Side-chain replacements in a minibinder against a Bacteroidota DUF2141 protein

The target was a DUF2141 domain-containing protein from Bacteroidota, or possibly one domain of it. The site lay mostly on its loops, with a small contribution from strands, and the binder was a helical protein of 90 residues.

Target sequence: MKTTIFTAFLLCTSVMARAQQAKLSINVTNVEPGKGTVILNIYDKKEDFLKKVFLSKTLKADDSNLTFVIELPRKGIYAITVFQDKDDNKKLKQDWFGIPQEPVGYGNNFKPSAKPGFKDCSIRVDRDHVIQTIKLY

Starting binder sequence: NSERERRAERPVRVRKVKDRLMRRSHERVRGNPELFEALTDLFWMVMVAQSEGEISEDDADELRRLVRRVAELDPSLREDAEELLREVLA

Predicted complex (target, then binder):
Amino acid sequence: MKTTIFTAFLLCTSVMARAQQAKLSINVTNVEPGKGTVILNIYDKKEDFLKKVFLSKTLKADDSNLTFVIELPRKGIYAITVFQDKDDNKKLKQDWFGIPQEPVGYGNNFKPSAKPGFKDCSIRVDRDHVIQTIKLY
Amino acid sequence: NSERERRAERPVRVRKVKDRLMRRSHERVRGNPELFEALTDLFWMVMVAQSEGEISEDDADELRRLVRRVAELDPSLREDAEELLREVLA
């Protein structure tokens, strides 16, 4: 009896974990083909925003449009930043005001007219497959 | 075509004025957080306008507001800020 109850509890927690999983497809547009790589960074916590990346994926800048497919361990709120790393140094080039000197894009297609925050760049991943297009600036 | 050449040169002209304004601002934003923030917002919008190649009337109005605010916060930057605005809107 105890073994059967314990087994059913473990199976239930496994099913709930899979229901939390999601796929995120990000179509990045306005890429300059032939110039370096495009880096997509995902943040899952406000305090980590622009400091500690939760997930990162890189593609060669081979086309003006690139598609990133990301497997997320759970549904939730995620901030997304994208930049084209033309220097291949894996760092966003910025001036001393902190203004990007390389093409950038943000979740929700946040059009930067000020320094972006976590909430500005966050998308709700609330279903099994979320698709979003992000334009580089 | 003169129009085509003028459009192709605009990013260079805007960058030249932006860099000059940025250099002149370096010491002036020290201890003046309102000036630093106004210039930061201005430069963010200039970056986006340059990437898009055109600017909406709403964004042009916001650029005009930011340039006025920079000039109010530091009149010595007025001419460079106004020149930047003219080049962005050219």
């Amino acid at each position: 009896m105890k073994t059967t109850i314990f087994t059913a509890f473990l199976l239930c927690t496994s099913v709930m974990a899979r229901a939390q999983q999601a796929k995120l497809s990000i179509n990045v547009t306005n890429v300059e083909p032939g110039k370096g790589t495009v880096i997509l960074n995902i943040y899952d916590k406000k305090e980590d925003f622009l400091k500690k990346v939760f997930l990162s994926k890189t593609l060669k800048a081979d086309d003006s449009n690139l598609t990133f497919v990301i497997e997320l361990p759970r549904k939730g709120i995620y901030a997304i930043t994208v930049f084209q790393d033309k220097d291949d140094n894996k760092k966003l080039k910025q001036d001393w005001f902190g203004i990007p000197q390389e093409p950038v894009g943000y979740g929700n297609n946040f059009k930067p007219s000020a320094k972006p925050g976590f909430k500005d760049c966050s998308i709700r991943v609330d279903r099994d497959h979320v698709i979003q297009t992000i334009k580089l600036y | 075509n003169s129009e085509r050449e003028r459009r192709a040169e605009r990013p260079v002209r805007v960058r030249k004025v932006k860099d000059r304004l940025m250099r002149r601002s370096h010491e002036r934003v020290r201890g003046n957080p309102e000036l630093f923030e106004a210039l930061t917002d201005l430069f963010w919008m200039v970056m986006v306008a340059q990437s898009e190649g055109e600017i909406s009337e709403d964004d042009a109005d916001e650029l005009r507001r930011l340039v006025r605010r920079v000039a109010e916060l530091d009149p010595s930057l007025r001419e460079d800020a106004e020149e930047l605005l003219r080049e962005v809107l050219a």

All structures and binding outcomes were computed, and none was measured experimentally.

In the starting model, the target loop carrying Trp96, Phe97 and Ile99 lay against the binder's first and second helices. The second helix also crossed the target stretch from Lys111 to Pro116 and approached Lys135 and Tyr137, while the third helix reached target Lys111. Each mutant was made from, and compared with, the best design up to that point, called the working design.

Mutant 1. With glutamate in place of Arg23 in the binder's first helix, the complex was predicted to be more stable. Neither side chain made steady contact with the target, although binder Met47 gained contact with target Pro100. The contacts offered no direct explanation, and the charge reversal may have acted indirectly on this arginine-rich helix. The mutant became the working design.

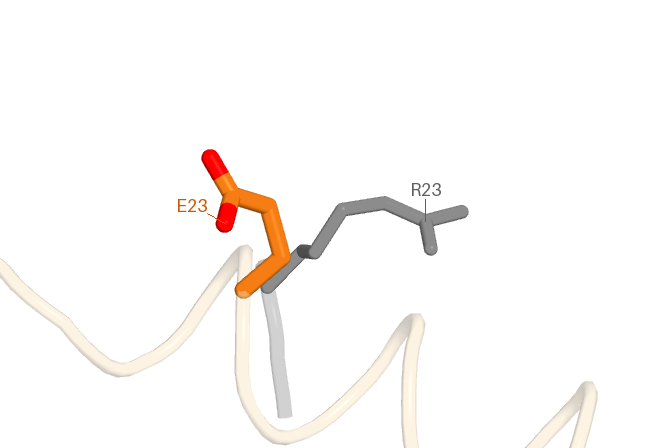
Glutamate in place of binder Arg23, with the old side chain gray and the new one orange; target residues, blue in the close-ups, are too distant to appear here. The close-ups each come from a single predicted structure, whose polar contacts are dashed; the description keeps to bonds found in a majority of the models.

Mutant 2. Relative to the working design, methionine in place of Phe36 and isoleucine in place of Phe43 greatly weakened the predicted association. Both second-helix rings had rested against target Phe97, and Phe43 also met target Ile99. The mutant could not be placed reliably on the target. Aliphatic side chains may have fitted this aromatic cluster poorly, but the two effects could not be separated.

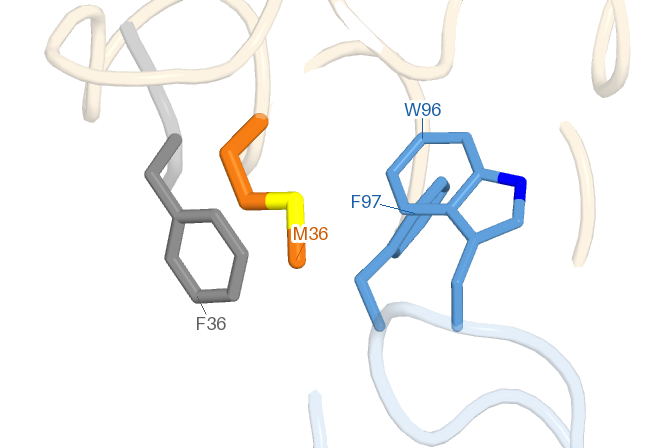
Methionine in place of binder Phe36, with target Trp96 and Phe97.

Mutant 3. Given leucine in place of Trp44 in the second helix, the binder was expected to fall short of the working design. Leucine kept contact with target Ile99, Ala114 and Lys115 and touched Ser113, but lost Pro100, Pro112 and Pro116. Binder Val48 gained target Ser113, and binder Glu52 lost its salt bridge to target Lys111. Proline rings stack well on aromatic faces, so the broad indole probably bridged the two loops better than leucine could.

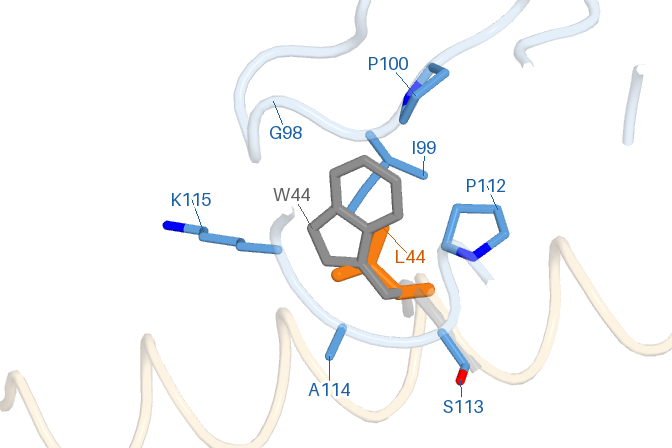
Leucine in place of binder Trp44, with target Ile99, Pro100 and Pro112 to Lys115.

Mutant 4. After tryptophan was put in place of Leu39 and tyrosine in place of Glu52, predicted affinity was sharply reduced. In the second helix, Leu39 had touched target Phe97, while Glu52 had formed salt bridges with target Lys111 and Lys135 and lain against Tyr137. No dependable model of the complex emerged. Crowding near the target's Phe97, loss of the negative charge, or both could have been responsible.

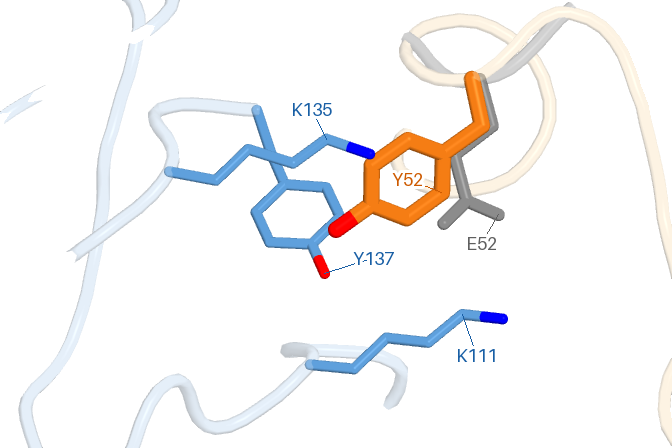
Tyrosine in place of binder Glu52, overlaid on the earlier design's pose, with target Lys111, Lys135 and Tyr137.

Mutant 5. With aspartate in place of Glu52, the complex was modelled as much less stable. Aspartate retained the salt bridges to target Lys111 and Lys135 but no longer touched Tyr137; elsewhere, binder Phe36 gained contact with target Trp96. Charge alone therefore seemed insufficient. The extra methylene of glutamate probably let it reach the lysines while also resting on the tyrosine ring.

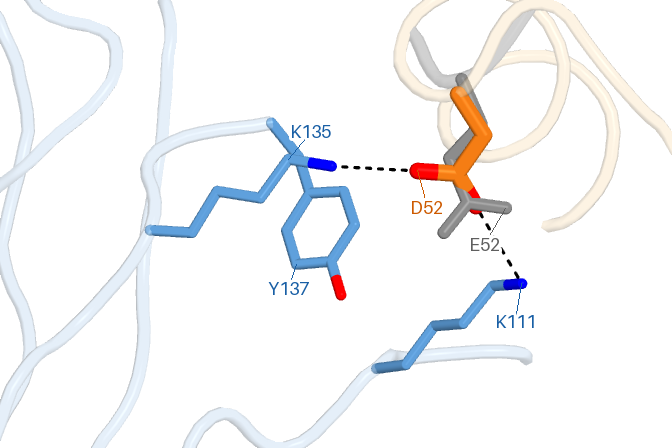
Aspartate in place of binder Glu52, with target Lys111, Lys135 and Tyr137.

Mutant 6. Lysine in place of Phe43, together with tyrosine in place of Glu52, severely weakened the computed association. The position of the binder became uncertain. Lysine brought a charge to the spot where a ring had met target Phe97 and Ile99, and tyrosine removed the acid facing target Lys111 and Lys135. Either replacement might have been enough.

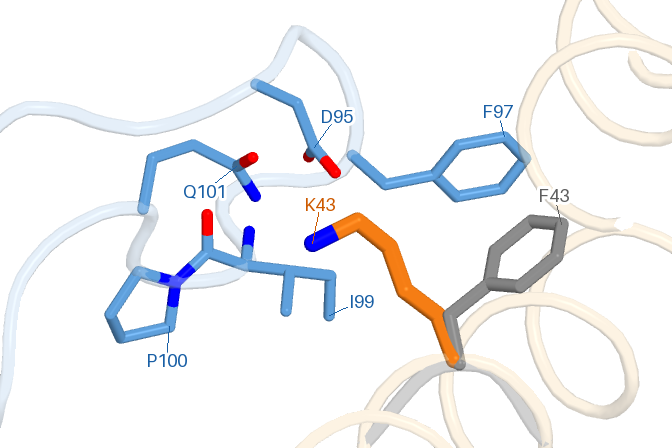
Lysine in place of binder Phe43, overlaid on the earlier design's pose, with target residues including Phe97, Ile99 and Pro100.

Mutant 7. Given valine in place of Ser51 in the second helix, the mutant was expected to bind less well than the working design. Valine touched target Tyr137, as serine had, but neighboring binder Glu52 lost its salt bridge to target Lys135. The branched side chain added no new partner and may have disturbed the arrangement around the glutamate.

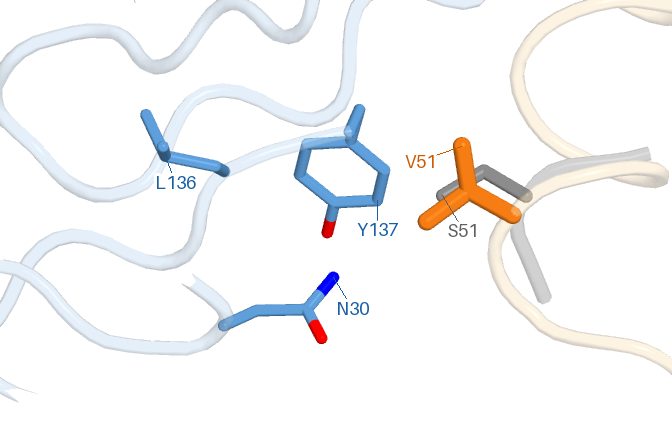
Valine in place of binder Ser51, with target Asn30, Leu136 and Tyr137.

Mutant 8. With valine in place of Glu52, predicted affinity fell steeply. The binder was no longer placed with confidence. Short and uncharged, valine could not pair with target Lys111 or Lys135, and any nonpolar contact it offered to Tyr137 apparently did not compensate.

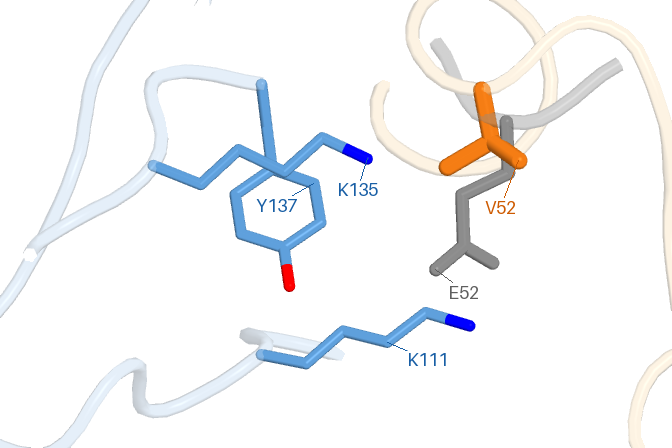
Valine in place of binder Glu52, with target Lys111, Lys135 and Tyr137.

Mutant 9. When the first helix acquired phenylalanine in place of Met22, the complex was predicted to be far less stable. Methionine had fitted against target Asp95, Trp96 and Phe97, whereas the mutant had no well-defined binding position. A flexible chain may have followed the contour of this loop in a way that a rigid ring could not.

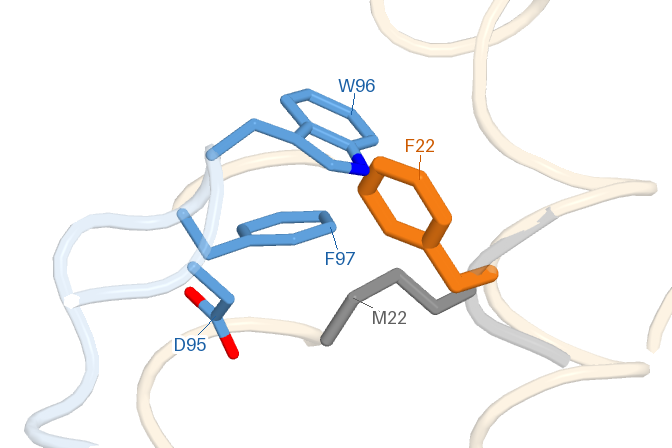
Phenylalanine in place of binder Met22, overlaid on the earlier design's pose, with target Asp95, Trp96 and Phe97.

Mutant 10. Relative to the working design, arginine in place of Glu52 greatly weakened the modelled association. No reliable complex was obtained. The replacement put a positive charge where an acid had paired with target Lys111 and Lys135, probably turning attraction into repulsion.

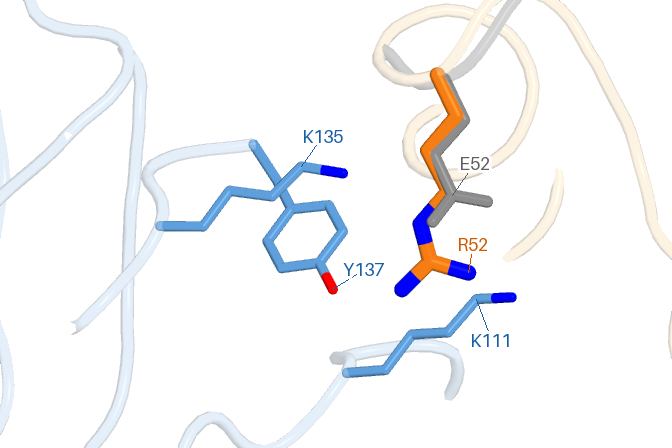
Arginine in place of binder Glu52, overlaid on the earlier design's pose, with target Lys111, Lys135 and Tyr137.

Mutant 11. Given glutamine in place of Asp59 in the third helix, the binder was expected to fall far short of the working design. Aspartate had formed a salt bridge with target Lys111, and the mutant's placement was unresolved. Glutamine is neutral and longer, and the lost charge seemed the likelier cause.

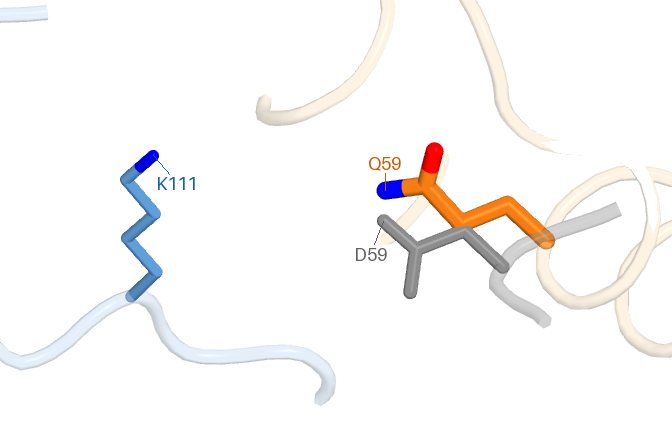
Glutamine in place of binder Asp59, with target Lys111.

Mutant 12. After glutamine was put in place of Glu52, computed affinity was much reduced. The model again gave no trustworthy position for the binder. Glutamine preserves the length of glutamate but cannot form salt bridges with target Lys111 and Lys135. Taken with the aspartate mutant, this suggested that the position needed both reach and negative charge.

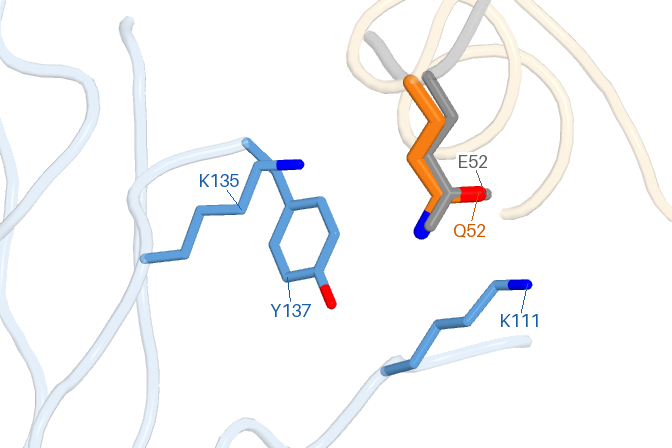
Glutamine in place of binder Glu52, with target Lys111, Lys135 and Tyr137.

Mutant 13. With aspartate in place of Ser51, the complex was predicted to be much less stable. Serine had lain against target Tyr137, and the mutant could not be positioned reliably. A carboxylate there may have been costly to shield from water or repelled by binder Glu52. Since valine also fared worse, the position appeared to suit a small, neutral side chain.

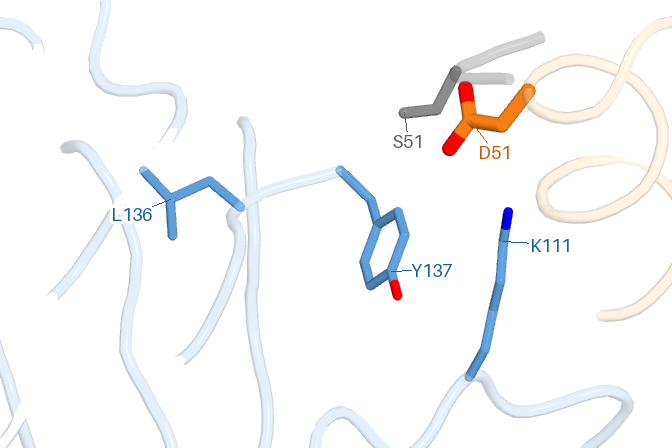
Aspartate in place of binder Ser51, with target Lys111, Leu136 and Tyr137.

Mutant 14. Glutamine in place of both His26 and Val48 severely weakened the predicted association. His26, in the first helix, had touched target Trp96, and Val48, in the second, had met target Lys111, Pro112 and Tyr137 in the starting model. The mutant's binding mode was uncertain. Polar amides may have suited these largely nonpolar contacts poorly, but neither replacement was tested alone.

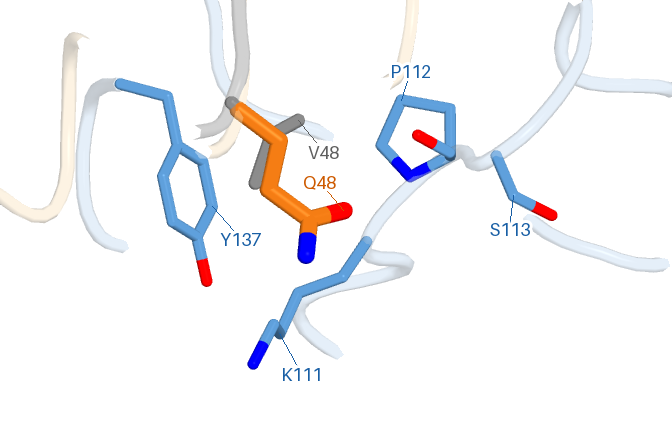
Glutamine in place of binder Val48, with target Lys111, Pro112, Ser113 and Tyr137.

Mutant 15. Given tyrosine in place of His26 and arginine in place of Met47, the mutant was expected to surpass the working design in binding the target. Tyrosine kept the contact with target Trp96. Arginine, in the second helix, preserved methionine's contacts with target Ile99 and Pro100 and added hydrogen bonds to the target backbone at Pro100, Glu102 and Tyr137. Those bonds were a plausible source of the gain, although this mutant alone could not apportion credit. Both replacements were carried forward.

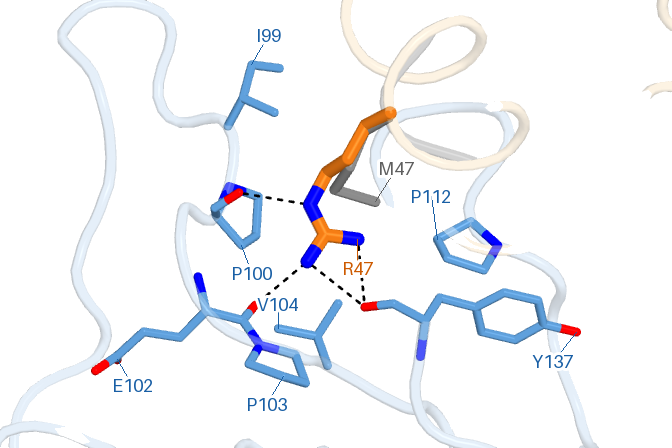
Arginine in place of binder Met47, with target residues including Ile99, Pro100, Glu102 and Tyr137.

Mutant 16. With proline in place of Leu39 and asparagine in place of Asp59, predicted affinity dropped sharply. No convincing arrangement of the complex was found. Proline probably distorted the second helix where leucine had met target Phe97, while asparagine, like glutamine earlier, lacked the charge to pair with target Lys111. Their contributions could not be distinguished.

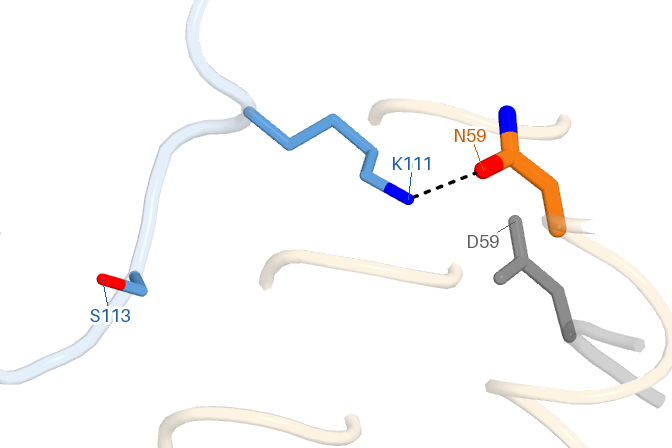
Asparagine in place of binder Asp59, with target Lys111 and Ser113.

Mutant 17. With methionine restored in place of Arg47, and Tyr26 retained, the complex was computed to be far less stable. Methionine touched target Ile99 and Tyr137 but lost contact with Pro100 and made none of the backbone hydrogen bonds. This reversal isolated arginine as important to the working design. Its aliphatic stem probably served the nonpolar patch while its guanidinium group engaged the target's backbone carbonyls.

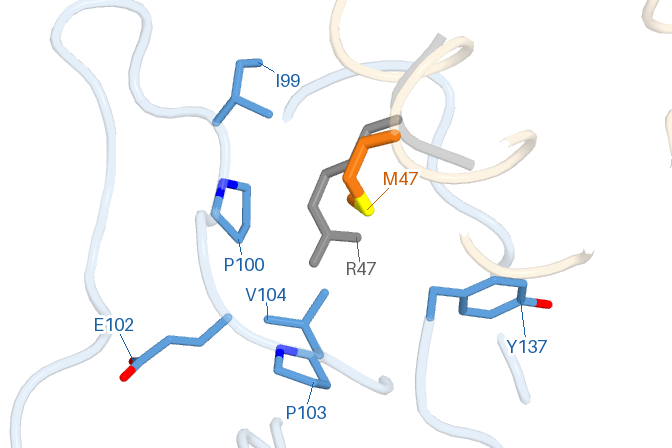
Methionine in place of binder Arg47, with target residues including Ile99, Pro100, Glu102 and Tyr137.

Mutant 18. Relative to the working design, tryptophan in place of Ser25 in the first helix greatly weakened the modelled association. Serine had only grazed target Trp96, and the mutant had no dependable position on the target. The bulky indole may have crowded the loop, although so slight an original contact left the cause unclear.

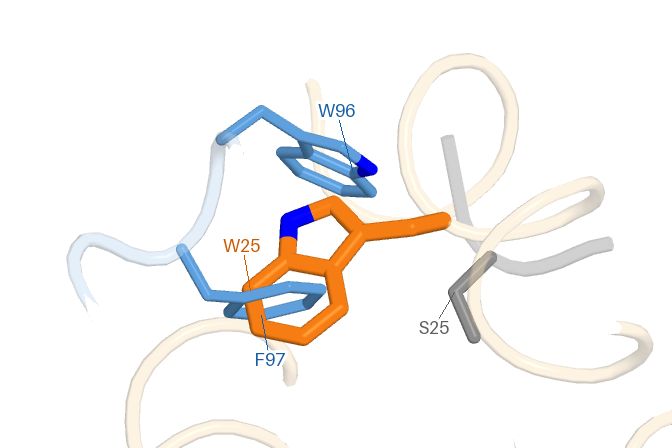
Tryptophan in place of binder Ser25, overlaid on the earlier design's pose, with target Trp96 and Phe97.

Mutant 19. Given tyrosine in place of Val48, the mutant was expected to bind better than the working design. Valine had by then been touching target Lys111, Pro112 and Ser113; tyrosine kept these contacts and also reached Tyr137. Binder Glu52 lost its salt bridge to target Lys111, a cost that the ring's wider coverage apparently outweighed. The replacement was retained.

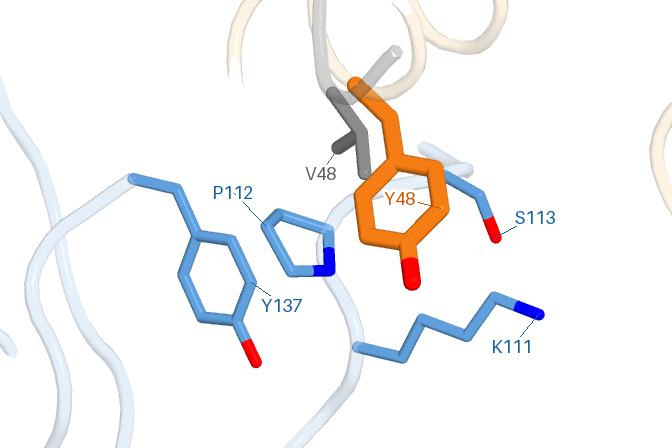
Tyrosine in place of binder Val48, with target Lys111, Pro112, Ser113 and Tyr137.

Mutant 19 was the best design overall. It differed from the start by Glu23, Tyr26, Arg47 and Tyr48, was predicted to bind far better, and had a confidently modelled interface.

Final binder sequence: NSERERRAERPVRVRKVKDRLMERSYERVRGNPELFEALTDLFWMVRYAQSEGEISEDDADELRRLVRRVAELDPSLREDAEELLREVLA

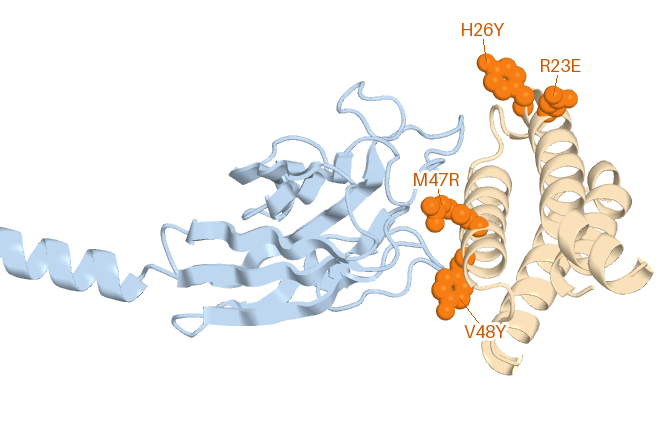
The whole final complex, with the target pale blue, the binder pale orange and the side chains that differ from the start shown as orange spheres.

The predictions favored a binder that covered the target's Trp96, Phe97 and Ile99 with a closely fitting, largely nonpolar surface. Binder Met22, Tyr26, Val29, Phe36, Leu39 and Phe43 supplied it, although several were changed only in pairs and Val29 was never varied. At the center of the site, the models preferred a broad aromatic side chain at binder position 44 to span the target's prolines, arginine at 47 to combine nonpolar contact with backbone hydrogen bonds, and tyrosine at 48 to extend from target Pro112 to Tyr137.

Toward the target's lysines, the predictions favored glutamate specifically at binder position 52, paired with target Lys135 and resting against Tyr137, and aspartate at 59, paired with target Lys111. They also preferred a small, neutral residue at binder position 51 and, away from the interface, glutamate over arginine at 23. They argued against neutralizing either interface acid, shortening Glu52 or reversing its charge, shrinking Trp44, and adding large rings at binder positions 22 and 25 beside the target's aromatic loop.